Antibody variants against an NlpC/P60 domain protein

The target is an NlpC/P60 domain-containing protein from Pseudomonadota. The antibody Fv is modelled against a site made mainly of an arginine-bearing loop and a nearby helix.

Target sequence: MRSSILAIFLSLSCLATAPCQADQVAEDFHTVRQQLADEPSLLERTGESAEKAAERALAFIGIRYRRGGSSPETGFDCSGLVNHVFKSVGTVLPRTAREMSHRGETVHKDELQPGDLVFFNTMRRAFSHVGIYLGNQQFVHAPASGGKVRIDDLREKYWGKRYNGARRIDGI

Starting Fv: VH: QVQLQESGAGLVKPSETLSLTCGVAGGSISDYDWSWIRQPPGKGLEWIGEIQDDGITLYNPSLKSRVTISVDTSKSQFSLKLSSVTAADTAVYYCARLYYYDGFPTGFAYWGQGTLVTVSS VL: DIQMTQSPSILSASVGDRVTITCRASQSNVLYTAWYQQKPGKAPTLVIYDDKNLQSGVPSRFSGTESGTEFTLTISSLQPDDFATYYCQQGGIGSLTFGQGTKLEIK

Here is the predicted structure of the unmutated complex.
Amino acid sequence: MRSSILAIFLSLSCLATAPCQADQVAEDFHTVRQQLADEPSLLERTGESAEKAAERALAFIGIRYRRGGSSPETGFDCSGLVNHVFKSVGTVLPRTAREMSHRGETVHKDELQPGDLVFFNTMRRAFSHVGIYLGNQQFVHAPASGGKVRIDDLREKYWGKRYNGARRIDGI
Amino acid sequence: QVQLQESGAGLVKPSETLSLTCGVAGGSISDYDWSWIRQPPGKGLEWIGEIQDDGITLYNPSLKSRVTISVDTSKSQFSLKLSSVTAADTAVYYCARLYYYDGFPTGFAYWGQGTLVTVSS
Amino acid sequence: DIQMTQSPSILSASVGDRVTITCRASQSNVLYTAWYQQKPGKAPTLVIYDDKNLQSGVPSRFSGTESGTEFTLTISSLQPDDFATYYCQQGGIGSLTFGQGTKLEIK
């Protein structure tokens, strides 16, 4: 007896042709408990899903960058990696970094939390690159042709100079 | 090694469209960013715009409404169209290549020889 | 739109001199700079890219610096082949602009 939006999609992310089941989000039958009211539970689920996406992205470290790539088998581009891992936790994002930059809530740099999307201006295009914040000024991403999924640091001159804001998914 | 060559009409009438093609030899066209840059006689360089390896274009805001840059990979060529030209568009036009190796720009290391286009009646 | 103010417009110097050419950006959001040499009747050639990196084949007497909105090209000991016009170039978001040029002339 649970309200289960995120849990249905949290445990598994599957290819469209192969059915997968996500966990149900539990919600008490009885009555919404006062101190557990939907709002606190919803915020906790949302934060946990984005943090889980960040953790799942680490499993892909070393996968080659591939323009247009959307899977570990073919390789990833920057938004393909983000799209793939967020899908695995039940969140469907647009395919491009620029489109992703319009989703969720704007996050100030000093308020970054694991699972936040971080955006960069590569190739002189605004919001042309995206990664997933891991905490401690670090993010995971698929960087560019010739590269592989890796962790980089916002304090490095290259990434700091190109930083172009952040978004927190799940705040609609 | 990689060689760029501009071609097109050297004389264009006012209000018409300036059209140039850059032929690319000795290397791939598909993996690089391609720019048009012009220089009026006796003056400095002006970037017109570029087409990036994924087909996205960036244009100089002052020219954006009149500029189209495109690529034809089957012919190893990219092109410039500049509409509604005036005498102010008289310049030497260069094509050039930009590359981002692992995200690092290498600058315009390869330029064509340049072609003068005169806008006159 | 980022403007690059290049100075001086003309620089007279002798072989062996140390010379510095400066570009100042109108805004602090320049992502990278490059420097080009152009001789009369020729296309520009790349000297410095990404602020400080020497292009292949460029002599080590050329160097670049970056500090905030100020970018420099220095030639430590001028050679006869170095007399030319020099342009700085910035790359920014949707933006690429050149400085007005510095003509380096023999004194």

Numbering is sequential along each chain, and residues marked heavy or light belong to the antibody. At the start, heavy CDR2 and light CDR3 meet the target loop around Arg124 and Arg125, while heavy CDR3 and light CDR1 and CDR2 reach the helix around Tyr158 and Lys161. Each design is made from, and compared with, the best so far, called the reference. All structures and binding outcomes are a model's predictions about the interface, not measurements.

1. Q: Heavy Asp102, in CDR3, forms a salt bridge with target Arg150. What does heavy D102N do?

A: It scores below the reference and is dropped. No reliable pose emerges, but a neutral amide cannot form that salt bridge, which may explain the loss.

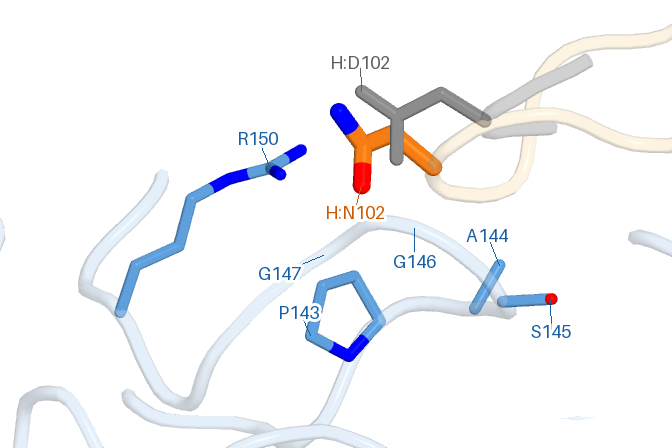
Heavy D102N, with the old side chain gray, the new one orange, and target residues, including Ser145 and Arg150, blue. Only one of the repeated predictions is pictured each time, with dashes for its possible hydrogen bonds; only those that persist from model to model count as bonds in the text.

2. Q: Heavy D102Y replaces the same partner of target Arg150 with an aromatic residue. How does it fare?

A: It comes out behind in the prediction. Its placement is uncertain, though here too the lost charge may go uncompensated.

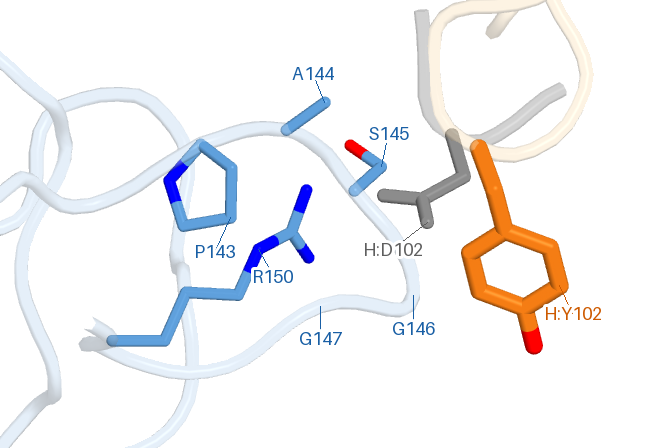
Heavy D102Y laid onto the earlier pose, near target Ser145 and Arg150.

3. Q: Heavy Gln52, in CDR2, hydrogen-bonds to the backbone of target Met123, and both bonds to and rests against Arg125. What follows from heavy Q52H?

A: Predicted affinity is higher, and this becomes the reference. Heavy His52 keeps a hydrogen bond to target Arg125 and lies against both Met123 and Arg125, so a flat ring probably fits these long side chains better. Heavy Asp102 also gains a backbone hydrogen bond with target Ser145.

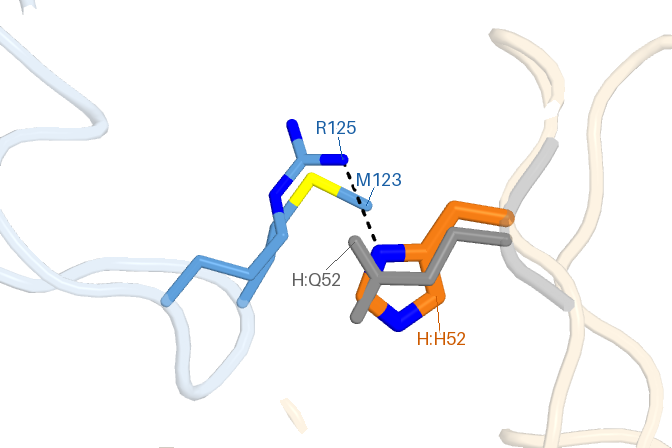
Heavy Q52H beside target Met123 and Arg125.

4. Q: Heavy H52D exchanges that ring, with its contacts to target Met123 and Arg125, for a carboxylate. What is the effect?

A: The design scores far below the reference, with no dependable pose. Aspartate is probably too short to reproduce the packing, even though its charge complements arginine.

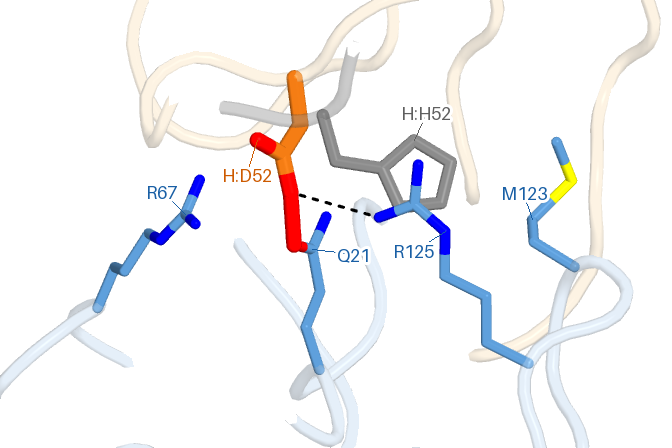
Heavy H52D near target Arg67, Met123 and Arg125.

5. Q: Heavy Asp54, in CDR2, pairs with target Arg125 and leans on Arg67, while heavy Tyr100, in CDR3, only grazes target Met123. How does heavy D54S/Y100R compare?

A: It is predicted to be very damaging, and its pose is unresolved. Removing an acid and adding a base plausibly suits this arginine-rich surface poorly, but neither swap can be blamed alone.

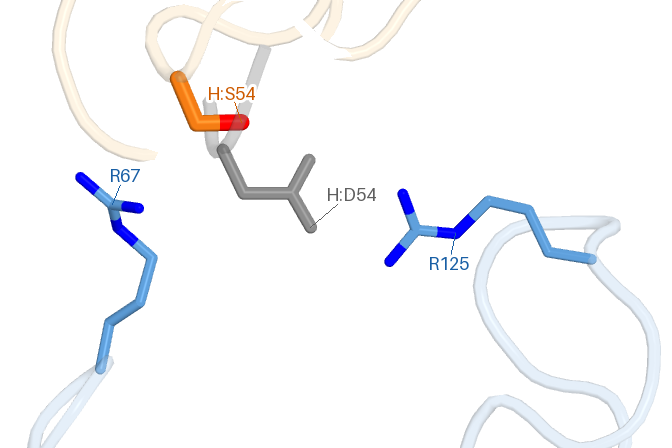
Heavy D54S laid onto the earlier pose, beside target Arg67 and Arg125.

6. Q: Light Leu31, in CDR1, lies against target Arg124 and Arg162, and its backbone hydrogen-bonds to Lys161. What happens with light L31I?

A: Predicted affinity is much lower. There is no trustworthy pose to explain why, although isoleucine branches closer to the backbone and might disturb the loop's fit.

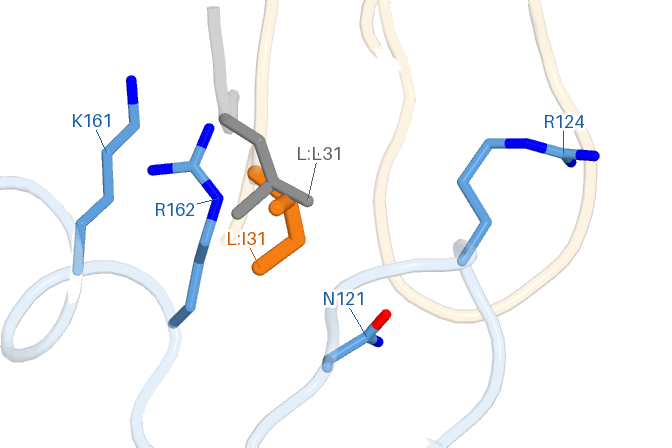
Light L31I among target Arg124, Lys161 and Arg162.

7. Q: Heavy Asp102 holds target Arg150 by a salt bridge and Ser145 through the backbone. Light Tyr32, in CDR1, rests on target Arg124. What does heavy D102Y/light Y32D give?

A: It comes out ahead in the prediction and becomes the reference. In a shifted pose, light Asp32 forms salt bridges with target Arg124 and Arg162, while heavy Tyr102 hydrogen-bonds to target Glu156 and lies against Tyr158 and Trp159. Heavy Tyr101 and Phe104 gain packing, and some backbone hydrogen bonds are lost. Heavy D102Y alone lost ground in design 2, so its value probably depends on the new pose or the accompanying swaps.

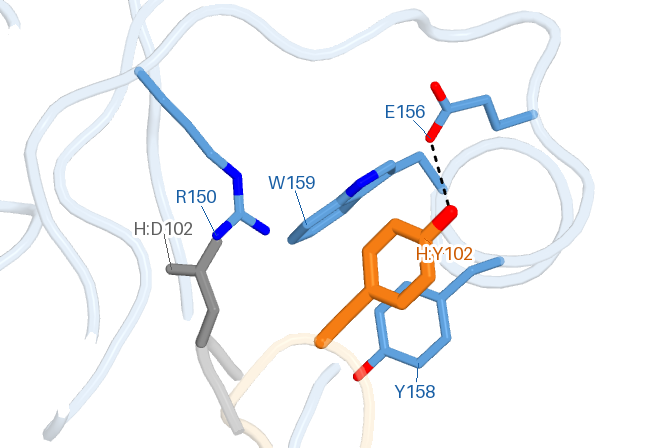
Heavy D102Y, with the old binder laid onto the new pose, near target Arg150, Glu156, Tyr158 and Trp159.

8. Q: Heavy Pro105, in CDR3, sits against target Met123. Where does heavy P105L rank?

A: It scores far below the reference. The leucine finds no lasting contact, the pose moves, and heavy Tyr101 and Tyr102 lose their packing against target Tyr158. Proline's rigidity likely holds the loop's aromatic residues in place.

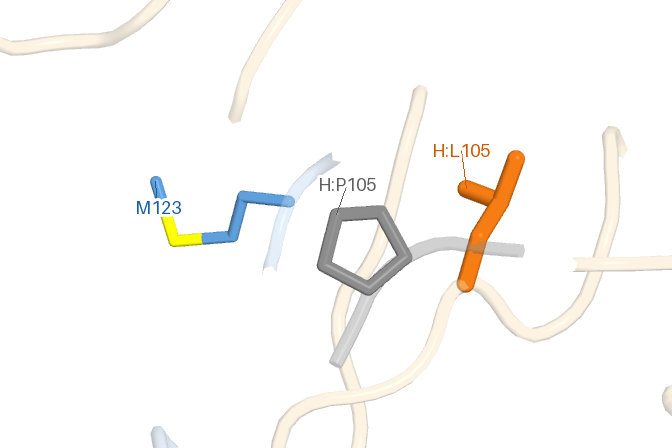
Heavy P105L beside target Met123.

9. Q: In light CDR3, Gly91 brushes target Arg124 and Leu96 presses against it. What is predicted for light G91E/L96Q?

A: A large fall in predicted affinity. Both new side chains contact target Arg124 and the glutamine hydrogen-bonds to it, but the glutamate forms no salt bridge. Backbone bonds from heavy Thr106 to target Arg124 and from light Val30 to target Lys161 disappear, suggesting that the pair disrupts a close fit.

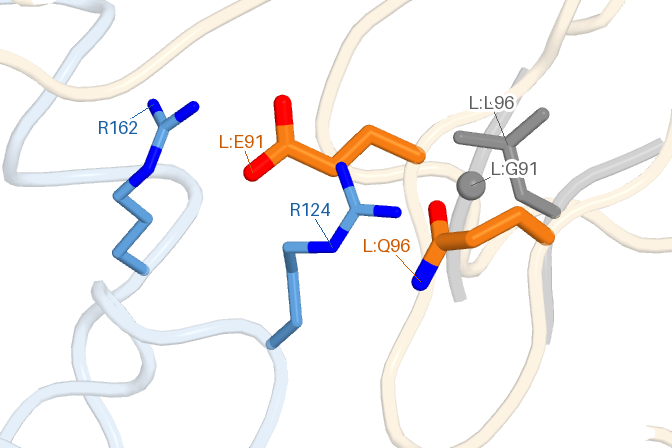
Light G91E/L96Q near target Arg124 and Arg162.

10. Q: Light Lys52, in CDR2, has no consistent target contact in the reference. What does light K52D change?

A: The swap is predicted to be advantageous and is carried forward. Light Asp52 forms a salt bridge with target Lys157. The two lysines were close in the starting design, so the reversal plausibly turns an unfavorable neighbor into a partner.

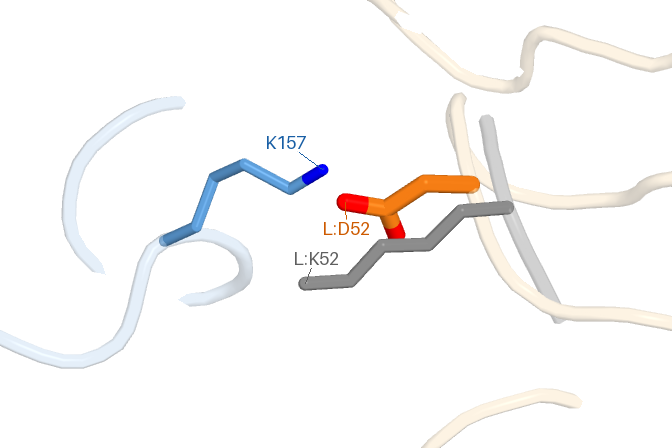
Light K52D beside target Lys157.

11. Q: Heavy Asp53, in CDR2, engages target Arg67 through a salt bridge and a backbone hydrogen bond. How does heavy D53L score?

A: About level with the reference, which stays. Leucine lies against target Arg67, and this packing may offset the lost polar contacts.

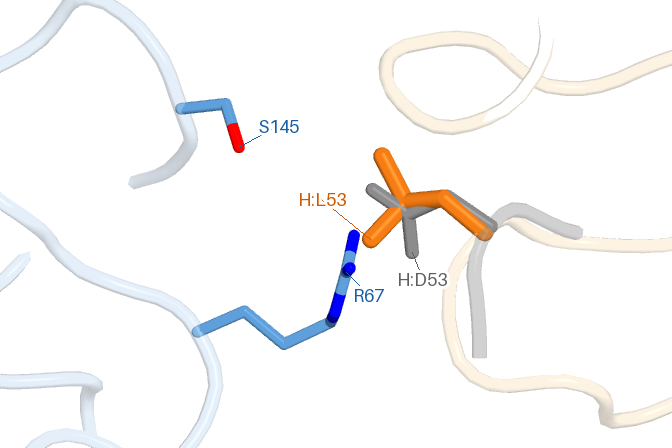
Heavy D53L near target Arg67 and Ser145.

12. Q: Heavy Tyr101 rests on target Tyr158, and heavy Tyr102 contacts target Glu156, Tyr158 and Trp159. What comes of heavy Y101I/Y102N?

A: The pair falls behind in the prediction. The isoleucine makes no persistent contact, and the asparagine offers only a backbone hydrogen bond to target Arg150. Lost aromatic packing on the helix is the likely cost, though the swaps are not separated.

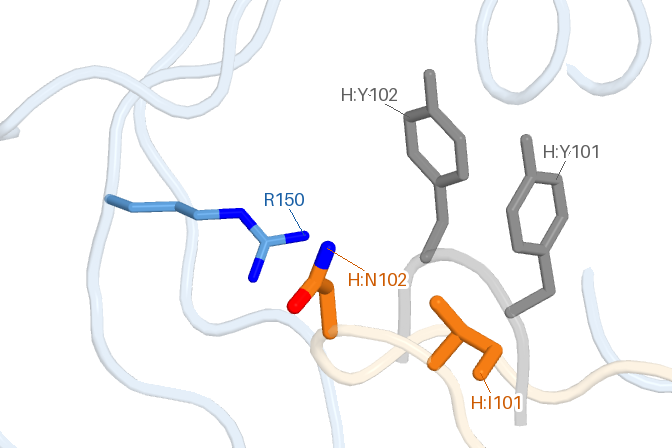
Heavy Y101I/Y102N, with the old binder laid onto the new pose, near target Arg150.

13. Q: Light Asp32 bridges target Arg124 and Arg162. What is the result of light D32G?

A: Predicted affinity is lower. Glycine only skims target Lys161 and Arg162, and both salt bridges vanish along with nearby hydrogen bonds. This single swap suggests that the aspartate contributes in its own right.

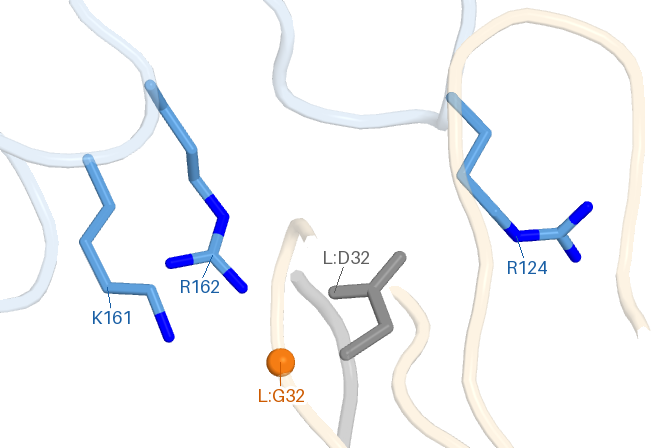
Light D32G among target Arg124, Lys161 and Arg162.

14. Q: Heavy D53N turns the aspartate paired with target Arg67 into an amide. How does it compare?

A: It is predicted to be tolerated, with little change, and is not adopted. Asparagine hardly reaches target Arg67, so, taken with design 11, that salt bridge appears dispensable.

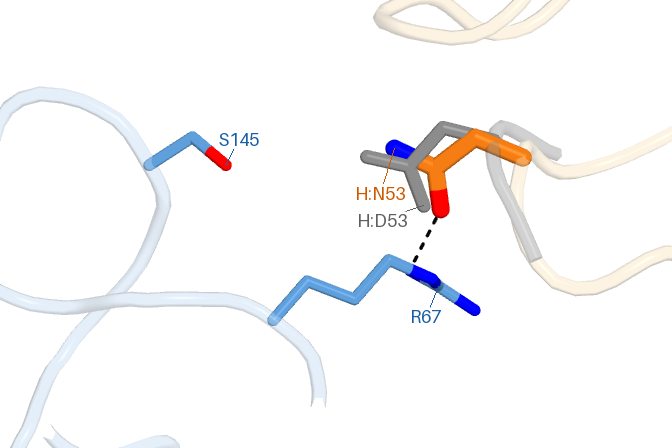
Heavy D53N near target Arg67 and Ser145.

15. Q: Heavy Tyr102 meets target Glu156, Tyr158 and Trp159, while light Asp32 pairs with target Arg124 and Arg162. What does heavy Y102R/light D32G do?

A: It comes out far behind in the prediction. The new arginine forms salt bridges with target Asp152 and Glu156 and still touches Tyr158, but not Trp159. Glycine again makes little contact. The loss exceeds that of light D32G alone, suggesting that the new ion pairs do not replace the tyrosine's fit.

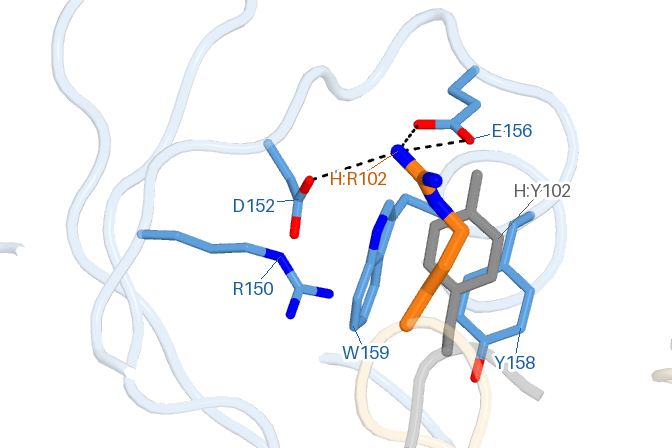
Heavy Y102R near target Asp152, Glu156, Tyr158 and Trp159.

16. Q: In heavy CDR3, Leu98 just reaches target Arg124, and Tyr101 lies on target Tyr158. How does heavy L98E/Y101F fare?

A: It scores below the reference. The glutamate pairs with target Arg124 and the phenylalanine keeps the ring contact, but other interactions go, including the heavy Thr106 backbone bond to that arginine. Another acid here may cost more than it returns, although the lost hydroxyl could also matter.

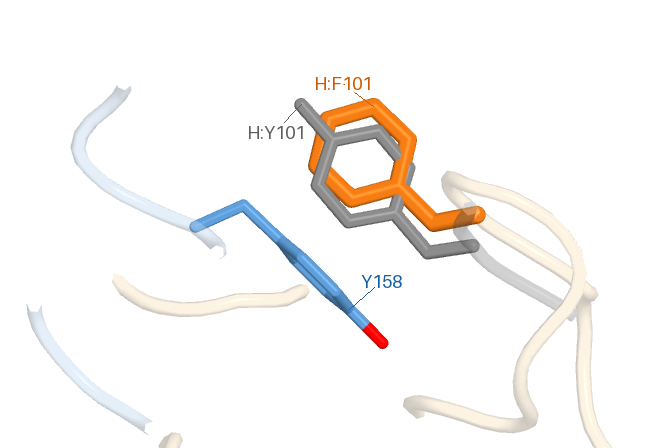
Heavy Y101F beside target Tyr158.

The best overall is design 10, carrying heavy Q52H/D102Y and light Y32D/K52D. It scores far above the start, and its interface is modelled with confidence.

Final Fv: VH: QVQLQESGAGLVKPSETLSLTCGVAGGSISDYDWSWIRQPPGKGLEWIGEIHDDGITLYNPSLKSRVTISVDTSKSQFSLKLSSVTAADTAVYYCARLYYYYGFPTGFAYWGQGTLVTVSS VL: DIQMTQSPSILSASVGDRVTITCRASQSNVLDTAWYQQKPGKAPTLVIYDDDNLQSGVPSRFSGTESGTEFTLTISSLQPDDFATYYCQQGGIGSLTFGQGTKLEIK

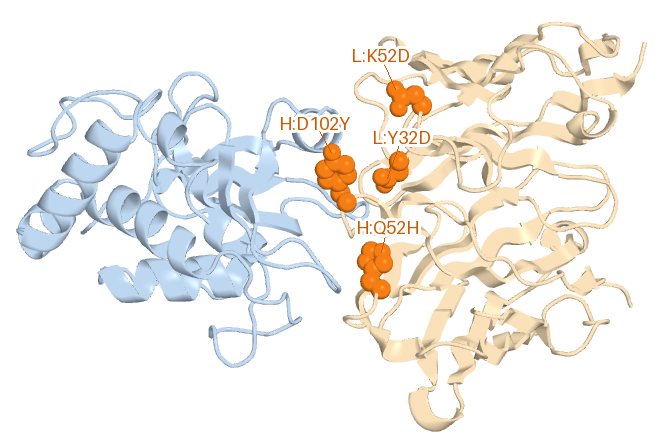
The final complex, with the target pale blue, the antibody pale orange, and side chains that differ from the start as orange spheres.

The predictions favor well-placed acids facing this target's basic residues. Heavy Glu50 and light Asp32 meet target Arg124, heavy Asp54 meets target Arg125, and light Asp32, Asp50, Asp51 and Asp52 together cover target Lys157, Lys161 and Arg162. Heavy position 53 is more permissive, accepting leucine or asparagine.

They also favor rings for packing: heavy His52 against target Met123 and Arg125, and heavy Tyr101, Tyr102 and Phe104 around target Tyr158 and Trp159. Heavy Tyr102 is supported only in designs that also have heavy His52, and does best alongside light Asp32.

Heavy Pro105 and light Leu31 are best kept, as is the light Gly91 and Leu96 pair beside target Arg124. The predictions argue against stripping the acid from light position 32, trading rings for charges at heavy positions 52 and 102 in the final arrangement's lineage, and crowding more polar groups around target Arg124, where an added bond does not guarantee a better design.